# Reading a nanobody's interface with peptide deformylase

The starting design is a nanobody (VHH) modelled against peptide deformylase. All structures and changes in binding described here come from computation, and none has been checked by experiment.

Target sequence: MAIRNIRKIGDDVLRKKCKEITEITPRDLVLIKDMAETMYAADGVGLAAPQVGILKRLFVIDIRDEEGLMVFINPEILETSGSQIDDEGCLSVPGESCEVERPNYVKVRAFNEKGEQFILEAEGLLARAVLHENDHLNGVLYVDYRK

Starting design: QVQLVESGGGLVQAGDSLRLSCAASGRTFSIRNMAWFRQAPGKEREFVAAIRSSDGKTYYADSVRGRFTISKDNAKNTVNLRMNSLKSEDTAIYYCAASEYILLYPGRSLDSYDYWGQGTQVTVSS

Modelled complex:
Amino acid sequence: MAIRNIRKIGDDVLRKKCKEITEITPRDLVLIKDMAETMYAADGVGLAAPQVGILKRLFVIDIRDEEGLMVFINPEILETSGSQIDDEGCLSVPGESCEVERPNYVKVRAFNEKGEQFILEAEGLLARAVLHENDHLNGVLYVDYRK
Amino acid sequence: QVQLVESGGGLVQAGDSLRLSCAASGRTFSIRNMAWFRQAPGKEREFVAAIRSSDGKTYYADSVRGRFTISKDNAKNTVNLRMNSLKSEDTAIYYCAASEYILLYPGRSLDSYDYWGQGTQVTVSS
């Protein structure tokens, strides 16, 4: 279990598209654990694999509610609706934030670390977090939405 | 593939208790979440309570929290809704629903549920 180096804006890895995980390996489980520890150590609510230099379609979220840590493997956004405007920051863009408009609701399908498929219907902060982390898997940073 | 049958509805007085049951049959091994919804006359169907099969975690709409209790009989594939301190605004058709997906934060979206029962009427008189 190790803290991983968080890649910062300007690093090409943050702009690449991630590849699907076809089989969850013991190394993937170690990566997930390290990503969670890295996120917690940095006081983040989410972290995507490219932020630690790994081009896999994987992110973790914990907004400090009763569900705790959630692991999203090969996430698929099924539906979005509504609108919200709030400040966003990113561990890969330290010391900055800006207002970003996003859907208020998201429906996402993914696999957990046990390889089980799940659906999450999220609103507000959780919806923002899911969409923010999913953007990382496609090389999109929140600063791309700045005016 | 999965059939859901509700029972236990009826006419009761405000302040009374009532217990609804939903029996699942067919390919019940695929069920991951079960829930109760309700629909009052002239209103949209709304979420009441849910239970996740994998860990037994329960969720409640704010309007029923503390008054209603969802539970599952593991061996019988039956989910129950104990309704205490009933109010006239609890009058509705109550529907059982089931999903083959694990649902995190079981949502208000009806289309997240694959199977529905026919409903059972609950009427609360003042």

Residues are numbered sequentially along each chain, without an antibody numbering scheme.

The binder's CDR3 lies along a target strand, where I102 and L104 form backbone hydrogen bonds with target I119. Around this pairing, CDR3 side chains rest on target F118, I119 and L120, and binder R108 forms a salt bridge with target E123. From CDR2, R52, K57 and Y59 converge on target E67, in an acidic loop. The starting design is the first running best.

## Trial 1

Binder Y59 hydrogen-bonds to target E67, and binder S112 to target K107 and E121. How are Y59→F and S112→W together predicted to change affinity?

Result: They probably lower it, and the variant has no reliable pose. Both edits remove a hydrogen-bonding hydroxyl, so either could be responsible.

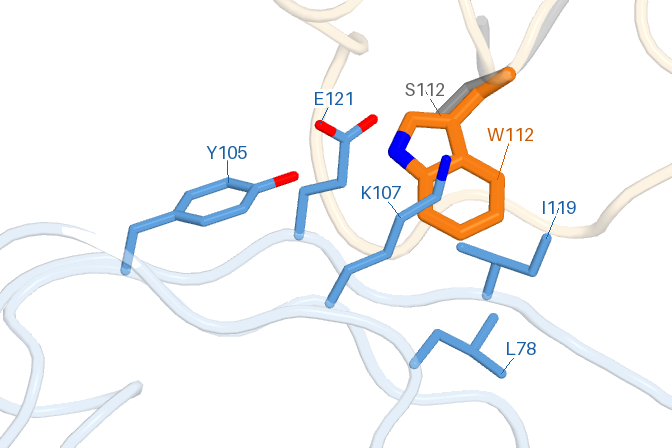
S112→W near target K107, I119 and E121, overlaid on the earlier pose, with the old side chain gray, the new one orange and target residues blue. Here and below, any dashes link polar atoms that lie close in one sampled model; the discussion ignores those that don't recur across predictions.

## Trial 2

Binder Y105 hydrogen-bonds to target D65 and lies against E67, L120 and L126. What is the computed verdict on Y105→V: tighter, looser or the same?

Result: Looser, with no dependable pose. Valine probably lacks both the reach and the polar tip to engage D65.

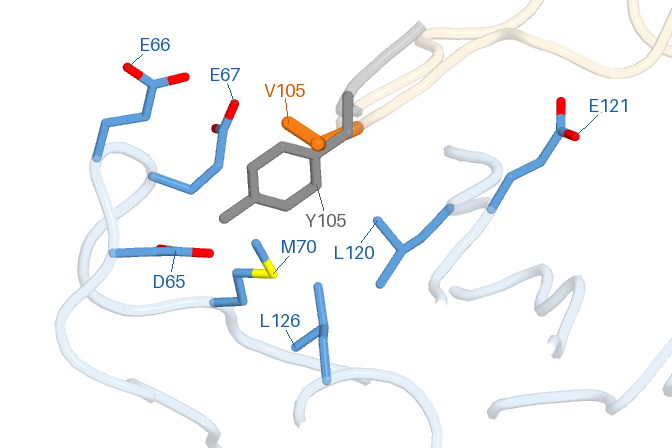
Y105→V with target D65, E67, L120 and L126.

## Trial 3

Binder Y105 still meets target D65, while binder G107 only grazes target E121. Is a variant with Y105→R and G107→R expected to outperform the running best?

Result: Yes, and it becomes the running best. R105 forms a salt bridge with target D65 while still resting on L120 and L126; R107 finds no lasting contact. Added positive charge plausibly suits this acidic surface, though neither edit is tested alone.

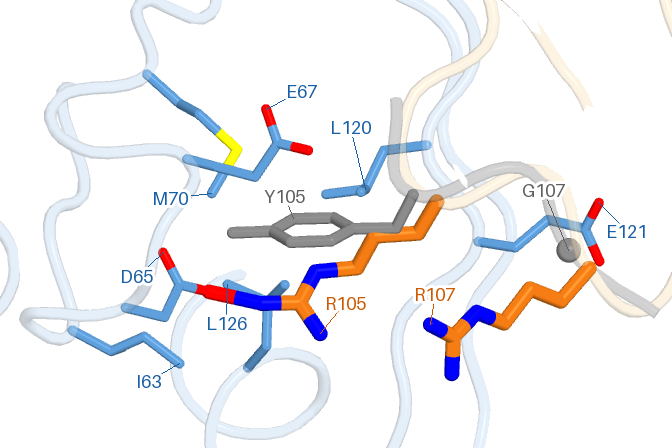
Y105→R and G107→R with target D65, L120, E121 and L126.

## Trial 4

Binder I102 leans on target E116 and F118, and its backbone pairs with Q117 and I119. After I102→P, does the modelled binder hold on more or less tightly?

Result: Far less tightly, and its placement becomes uncertain. Proline has no backbone NH to donate, which likely breaks the strand pairing.

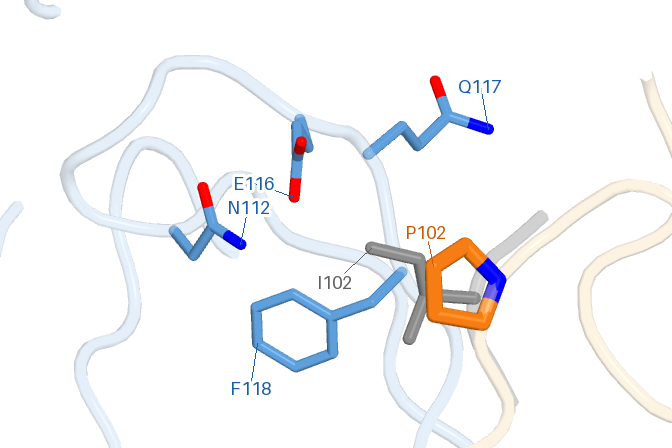
I102→P with target E116, Q117 and F118.

## Trial 5

Binder D111 forms a salt bridge with target K107 but sits near the like-charged E79. Is predicted binding preserved with D111→G?

Result: Yes, essentially, and the running best stays. G111 hardly reaches K107. Losing an attraction and a repulsion together may roughly cancel out.

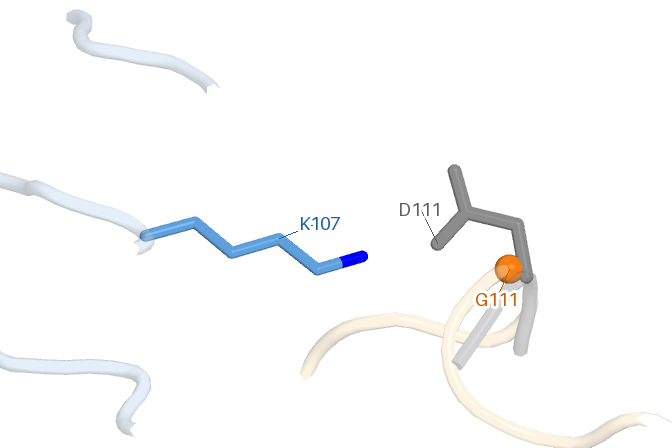
D111→G beside target K107.

## Trial 6

Binder L104 nestles against target M70, F118 and L120 and pairs its backbone with I119; binder S112 skims target K107, I119 and E121. Do L104→D and S112→K gain or lose predicted affinity?

Result: They lose a great deal, leaving no trustworthy pose. Burying aspartate in a hydrophobic patch is a likely cost, but the lysine may contribute too.

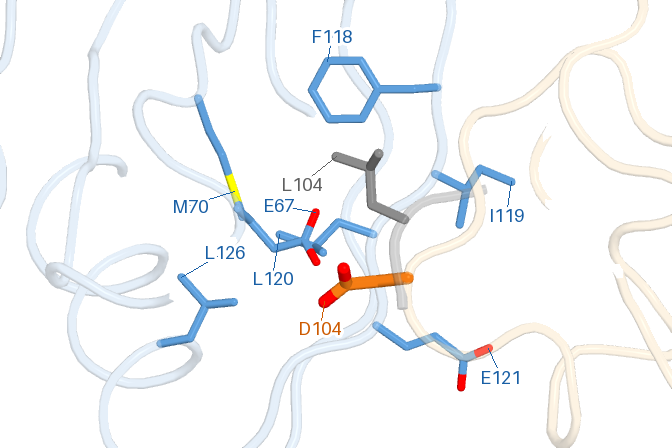
L104→D with target M70, F118, I119 and L120.

## Trial 7

Binder S109 hydrogen-bonds to target K107 and, through its backbone, to E121. How does S109→G change computed affinity?

Result: It lowers it. The backbone bond survives and binder R105 picks up contact with target E67, but the K107 bond disappears, suggesting that the serine hydroxyl matters.

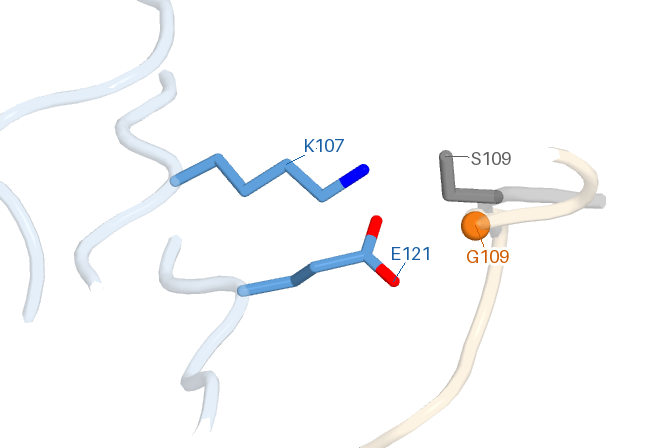
S109→G with target K107 and E121.

## Trial 8

Binder L103 rests on target I119, while binder R105 pairs with target D65 and touches L120 and L126. With L103→G and R105→L, is predicted binding tighter, looser or the same?

Result: Much looser, with no settled pose. Leucine cannot form the salt bridge, and glycine may slacken the paired strand; their shares cannot be separated.

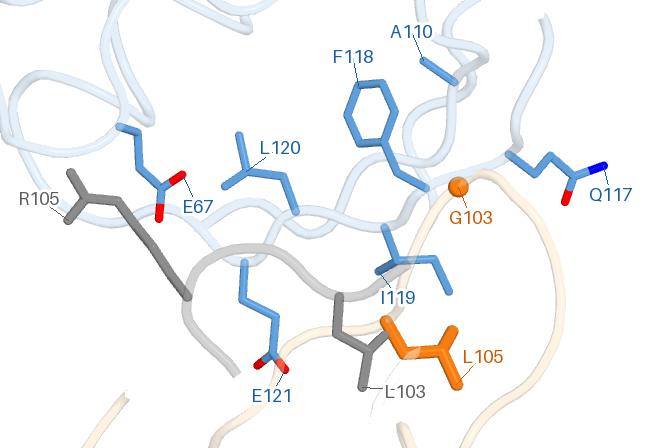
R105→L and L103→G overlaid on the earlier pose, near target E67, I119 and L120.

## Trial 9

Binder L104 occupies the patch formed by target M70, F118 and L120. Should L104→V outperform the running best in the model?

Result: Yes, and it is carried forward. V104 trades target M70 for E67, keeps F118 and L120, and adds a backbone bond with E121. Binder R107 also gains a backbone bond to E121, and R105 touches E67. A smaller, strand-favoring side chain may let the backbones pair more fully.

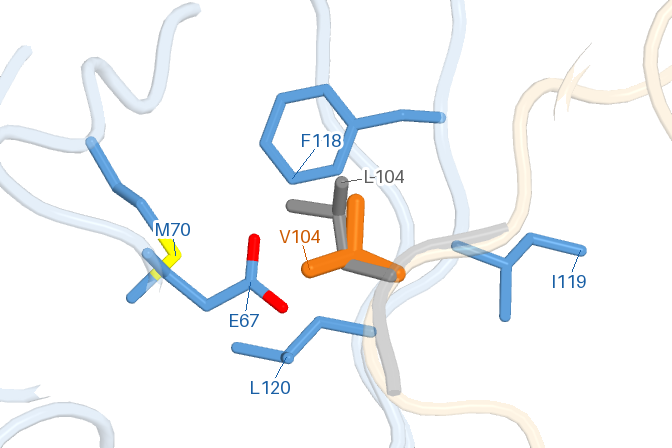
L104→V with target E67, M70, F118, I119 and L120.

## Trial 10

Binder R108 now only brushes target E121. After R108→A, is binding expected to be stronger or weaker?

Result: Much weaker. A108 sits against E121, and binder R52 and S112 gain bonds to target E67 and E121 respectively. However, binder V104 and R107 lose their backbone bonds to E121, and L103 leaves target I119. Arginine may support the loop's register or supply useful charge despite its faint contact.

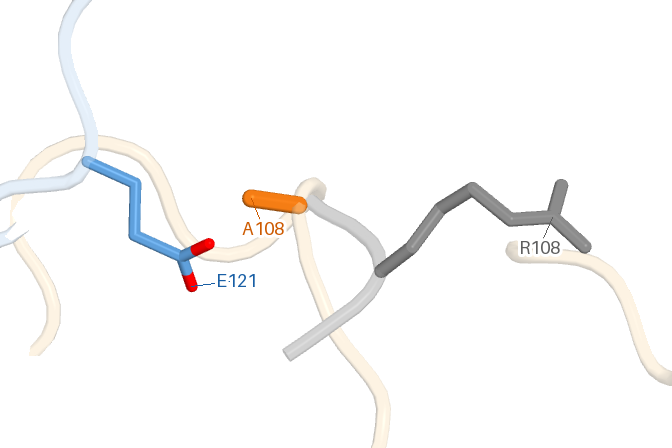
R108→A beside target E121.

## Trial 11

Binder P106 scarcely meets target E121, while binder S109 lies against it and hydrogen-bonds to target K107. Do P106→A and S109→R preserve modelled binding?

Result: No, it falls sharply. Both new residues touch E121, and binder R109 and R107 form salt bridges with target E121 and E67 respectively. Yet the bond to K107 goes, as does binder Y59's bond to E67, and binder D111 approaches the like-charged E121. The binder seems to shift into a poorer fit.

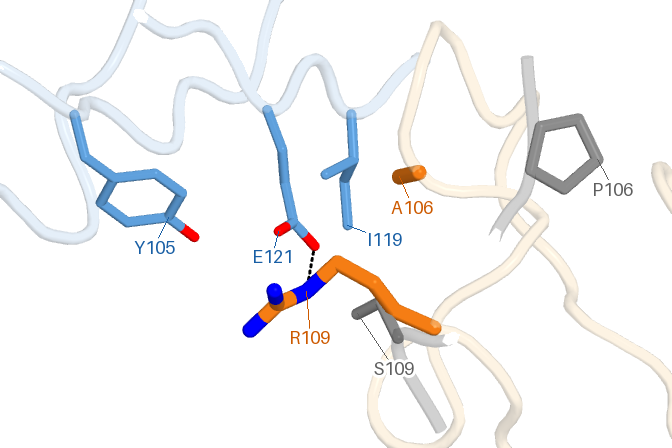
S109→R and P106→A near target Y105, I119 and E121, with the old binder overlaid on the new pose.

## Trial 12

Binder Y59 both hydrogen-bonds to and rests against target E67. Does Y59→L gain or lose computed affinity?

Result: It loses heavily, and no convincing pose emerges. Leucine, like the earlier phenylalanine, lacks the hydroxyl that probably anchors CDR2 to E67.

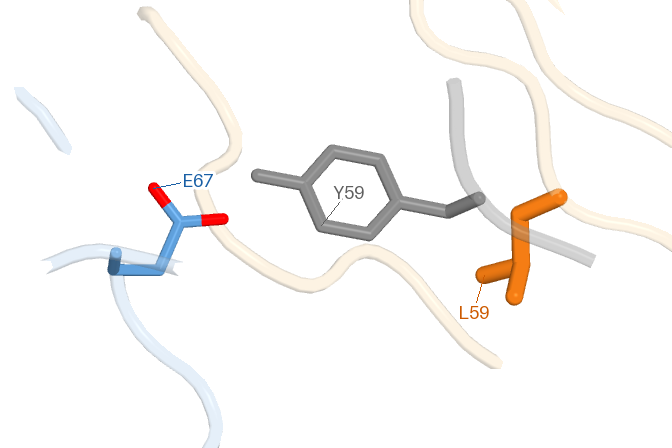
Y59→L beside target E67.

## Trial 13

Binder R107 now lies on target E121, bonds to it through the backbone, and forms a salt bridge with E123. How is R107→M predicted to affect affinity?

Result: It probably lowers it greatly, leaving the pose unresolved. Methionine is long but neutral, so the charge appears important in this arrangement of the loop.

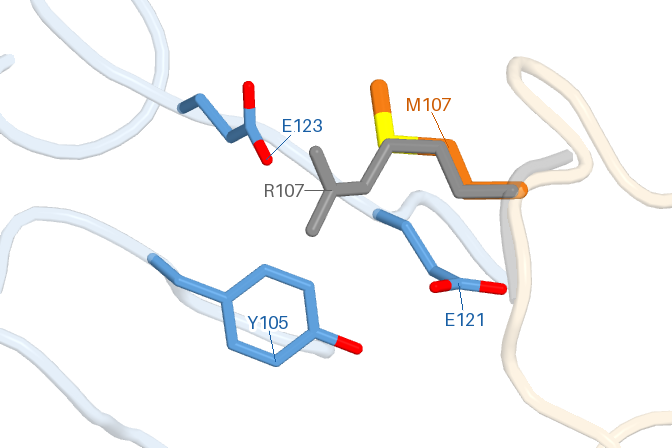
R107→M with target Y105, E121 and E123.

## Trial 14

Binder P106 and R108 each make only glancing contact with target E121. What is the predicted verdict on P106→L with R108→L?

Result: Far looser, without a credible pose. Such slight contacts do not explain the drop; lost loop rigidity or lost charge might.

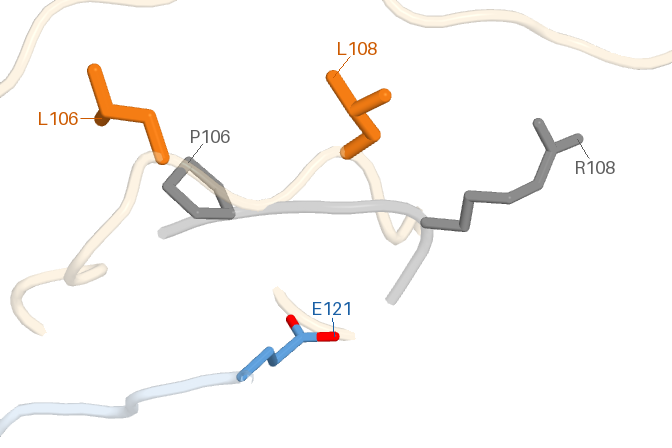
R108→L and P106→L near target E121.

## Trial 15

Binder N33, in CDR1, has no persistent contact with the target. Is N33→S expected to outperform the running best?

Result: Yes, by a wide margin, and it takes over as the running best. S33 also stays clear of the target. Binder Y101 gains a hydrogen bond to target R109, while binder L103 and R105 ease off target I119 and L126 respectively. The effect looks indirect, perhaps through how CDR3 settles, and the contacts do not fully explain it.

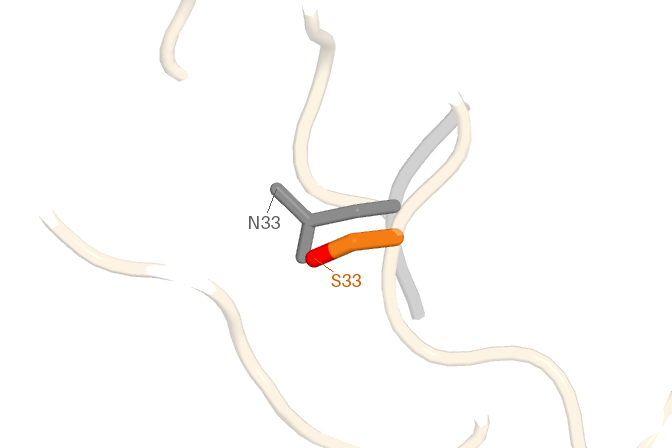
N33→S, with no target residue close enough to draw.

## Trial 16

Binder L103 now just skims target I119. Binder R108 forms a salt bridge with target E79, hydrogen-bonds to S81, lies on target Y105 and bonds to E121 through its backbone. After L103→F and R108→N, is modelled binding stronger or weaker?

Result: Far weaker. F103 rests on I119, but N108 keeps only a trace of contact with E121, and binder Y101 loses its bond to target R109. Losing arginine's network is the likelier cause, although the edits come together.

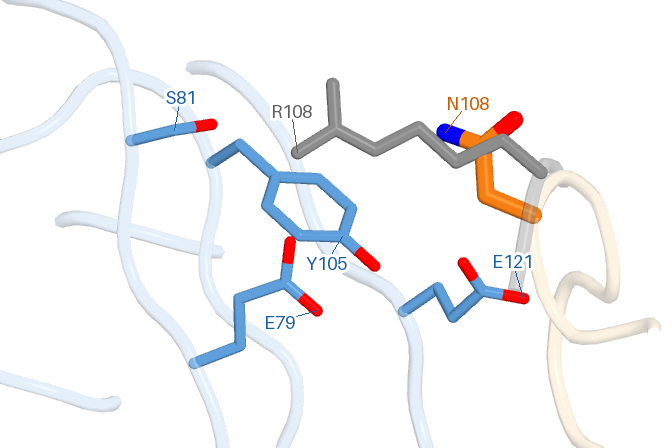
R108→N with target E79, S81, Y105 and E121.

## Trial 17

Binder V104 touches target E67, F118 and L120 and pairs with I119 and E121; binder S109 bonds to target K107 and E121. Do V104→W and S109→N preserve predicted binding?

Result: No, it drops steeply. W104 keeps valine's contacts and adds target M70, while N109 hydrogen-bonds to target E79, Y105 and K107. But positions 107 and 109 of the binder lose their backbone bonds to E121, and Y101 loses target R109. Either larger side chain could be displacing the loop.

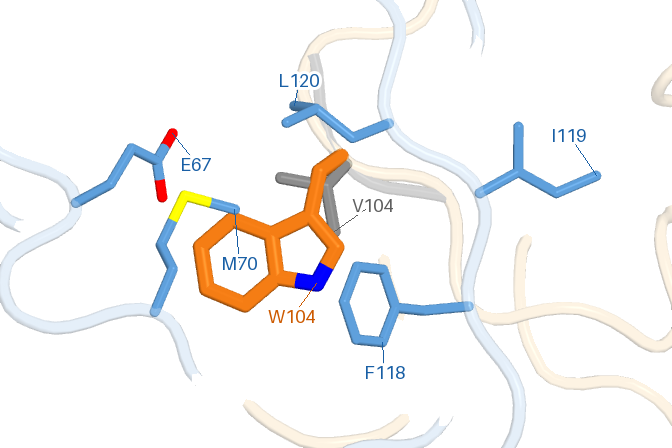
V104→W with target E67, M70, F118, I119 and L120.

## What this target wants from a binder

The best design overall comes from trial 15 and carries N33→S, L104→V, Y105→R and G107→R. It is predicted to bind far better than the start, with a confidently modelled interface.

Final design: QVQLVESGGGLVQAGDSLRLSCAASGRTFSIRSMAWFRQAPGKEREFVAAIRSSDGKTYYADSVRGRFTISKDNAKNTVNLRMNSLKSEDTAIYYCAASEYILVRPRRSLDSYDYWGQGTQVTVSS

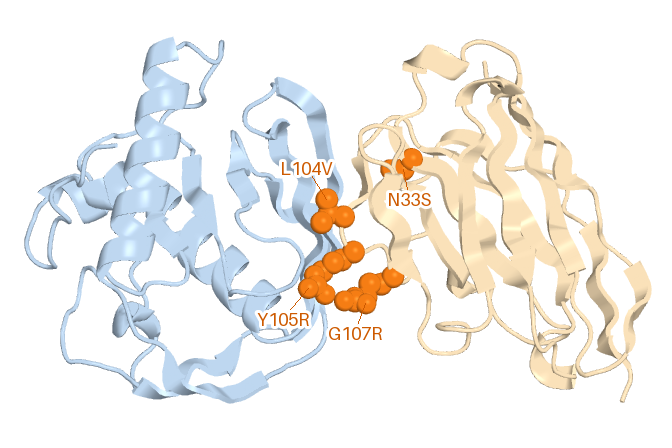
The final complex, with the target pale blue, the binder pale orange and the changed side chains as orange spheres.

The predictions favor a CDR3 that pairs its backbone with target Q117, I119 and E121. That calls for a residue with a backbone NH at binder position 102, such as isoleucine, and a compact hydrophobic one at 104, against target F118 and L120.

Around this core, they favor arginines at binder positions 105, 107 and 108, facing target D65, E123 and E79 respectively. Hydroxyl-bearing residues complete the interface: binder Y59 meets target E67, Y101 meets target R109, and S109 meets target K107. Serine at binder position 33 appears to help indirectly, while D111 seems dispensable in the one design tested.

The predictions argue against proline at 102, neutral replacements for the three arginines, and removing the hydroxyl at 59 or 109. Charge or bulk at 104 and replacements for P106 also fare poorly, though only alongside other edits. New side-chain contacts do not appear to compensate for disturbing the backbone pairing.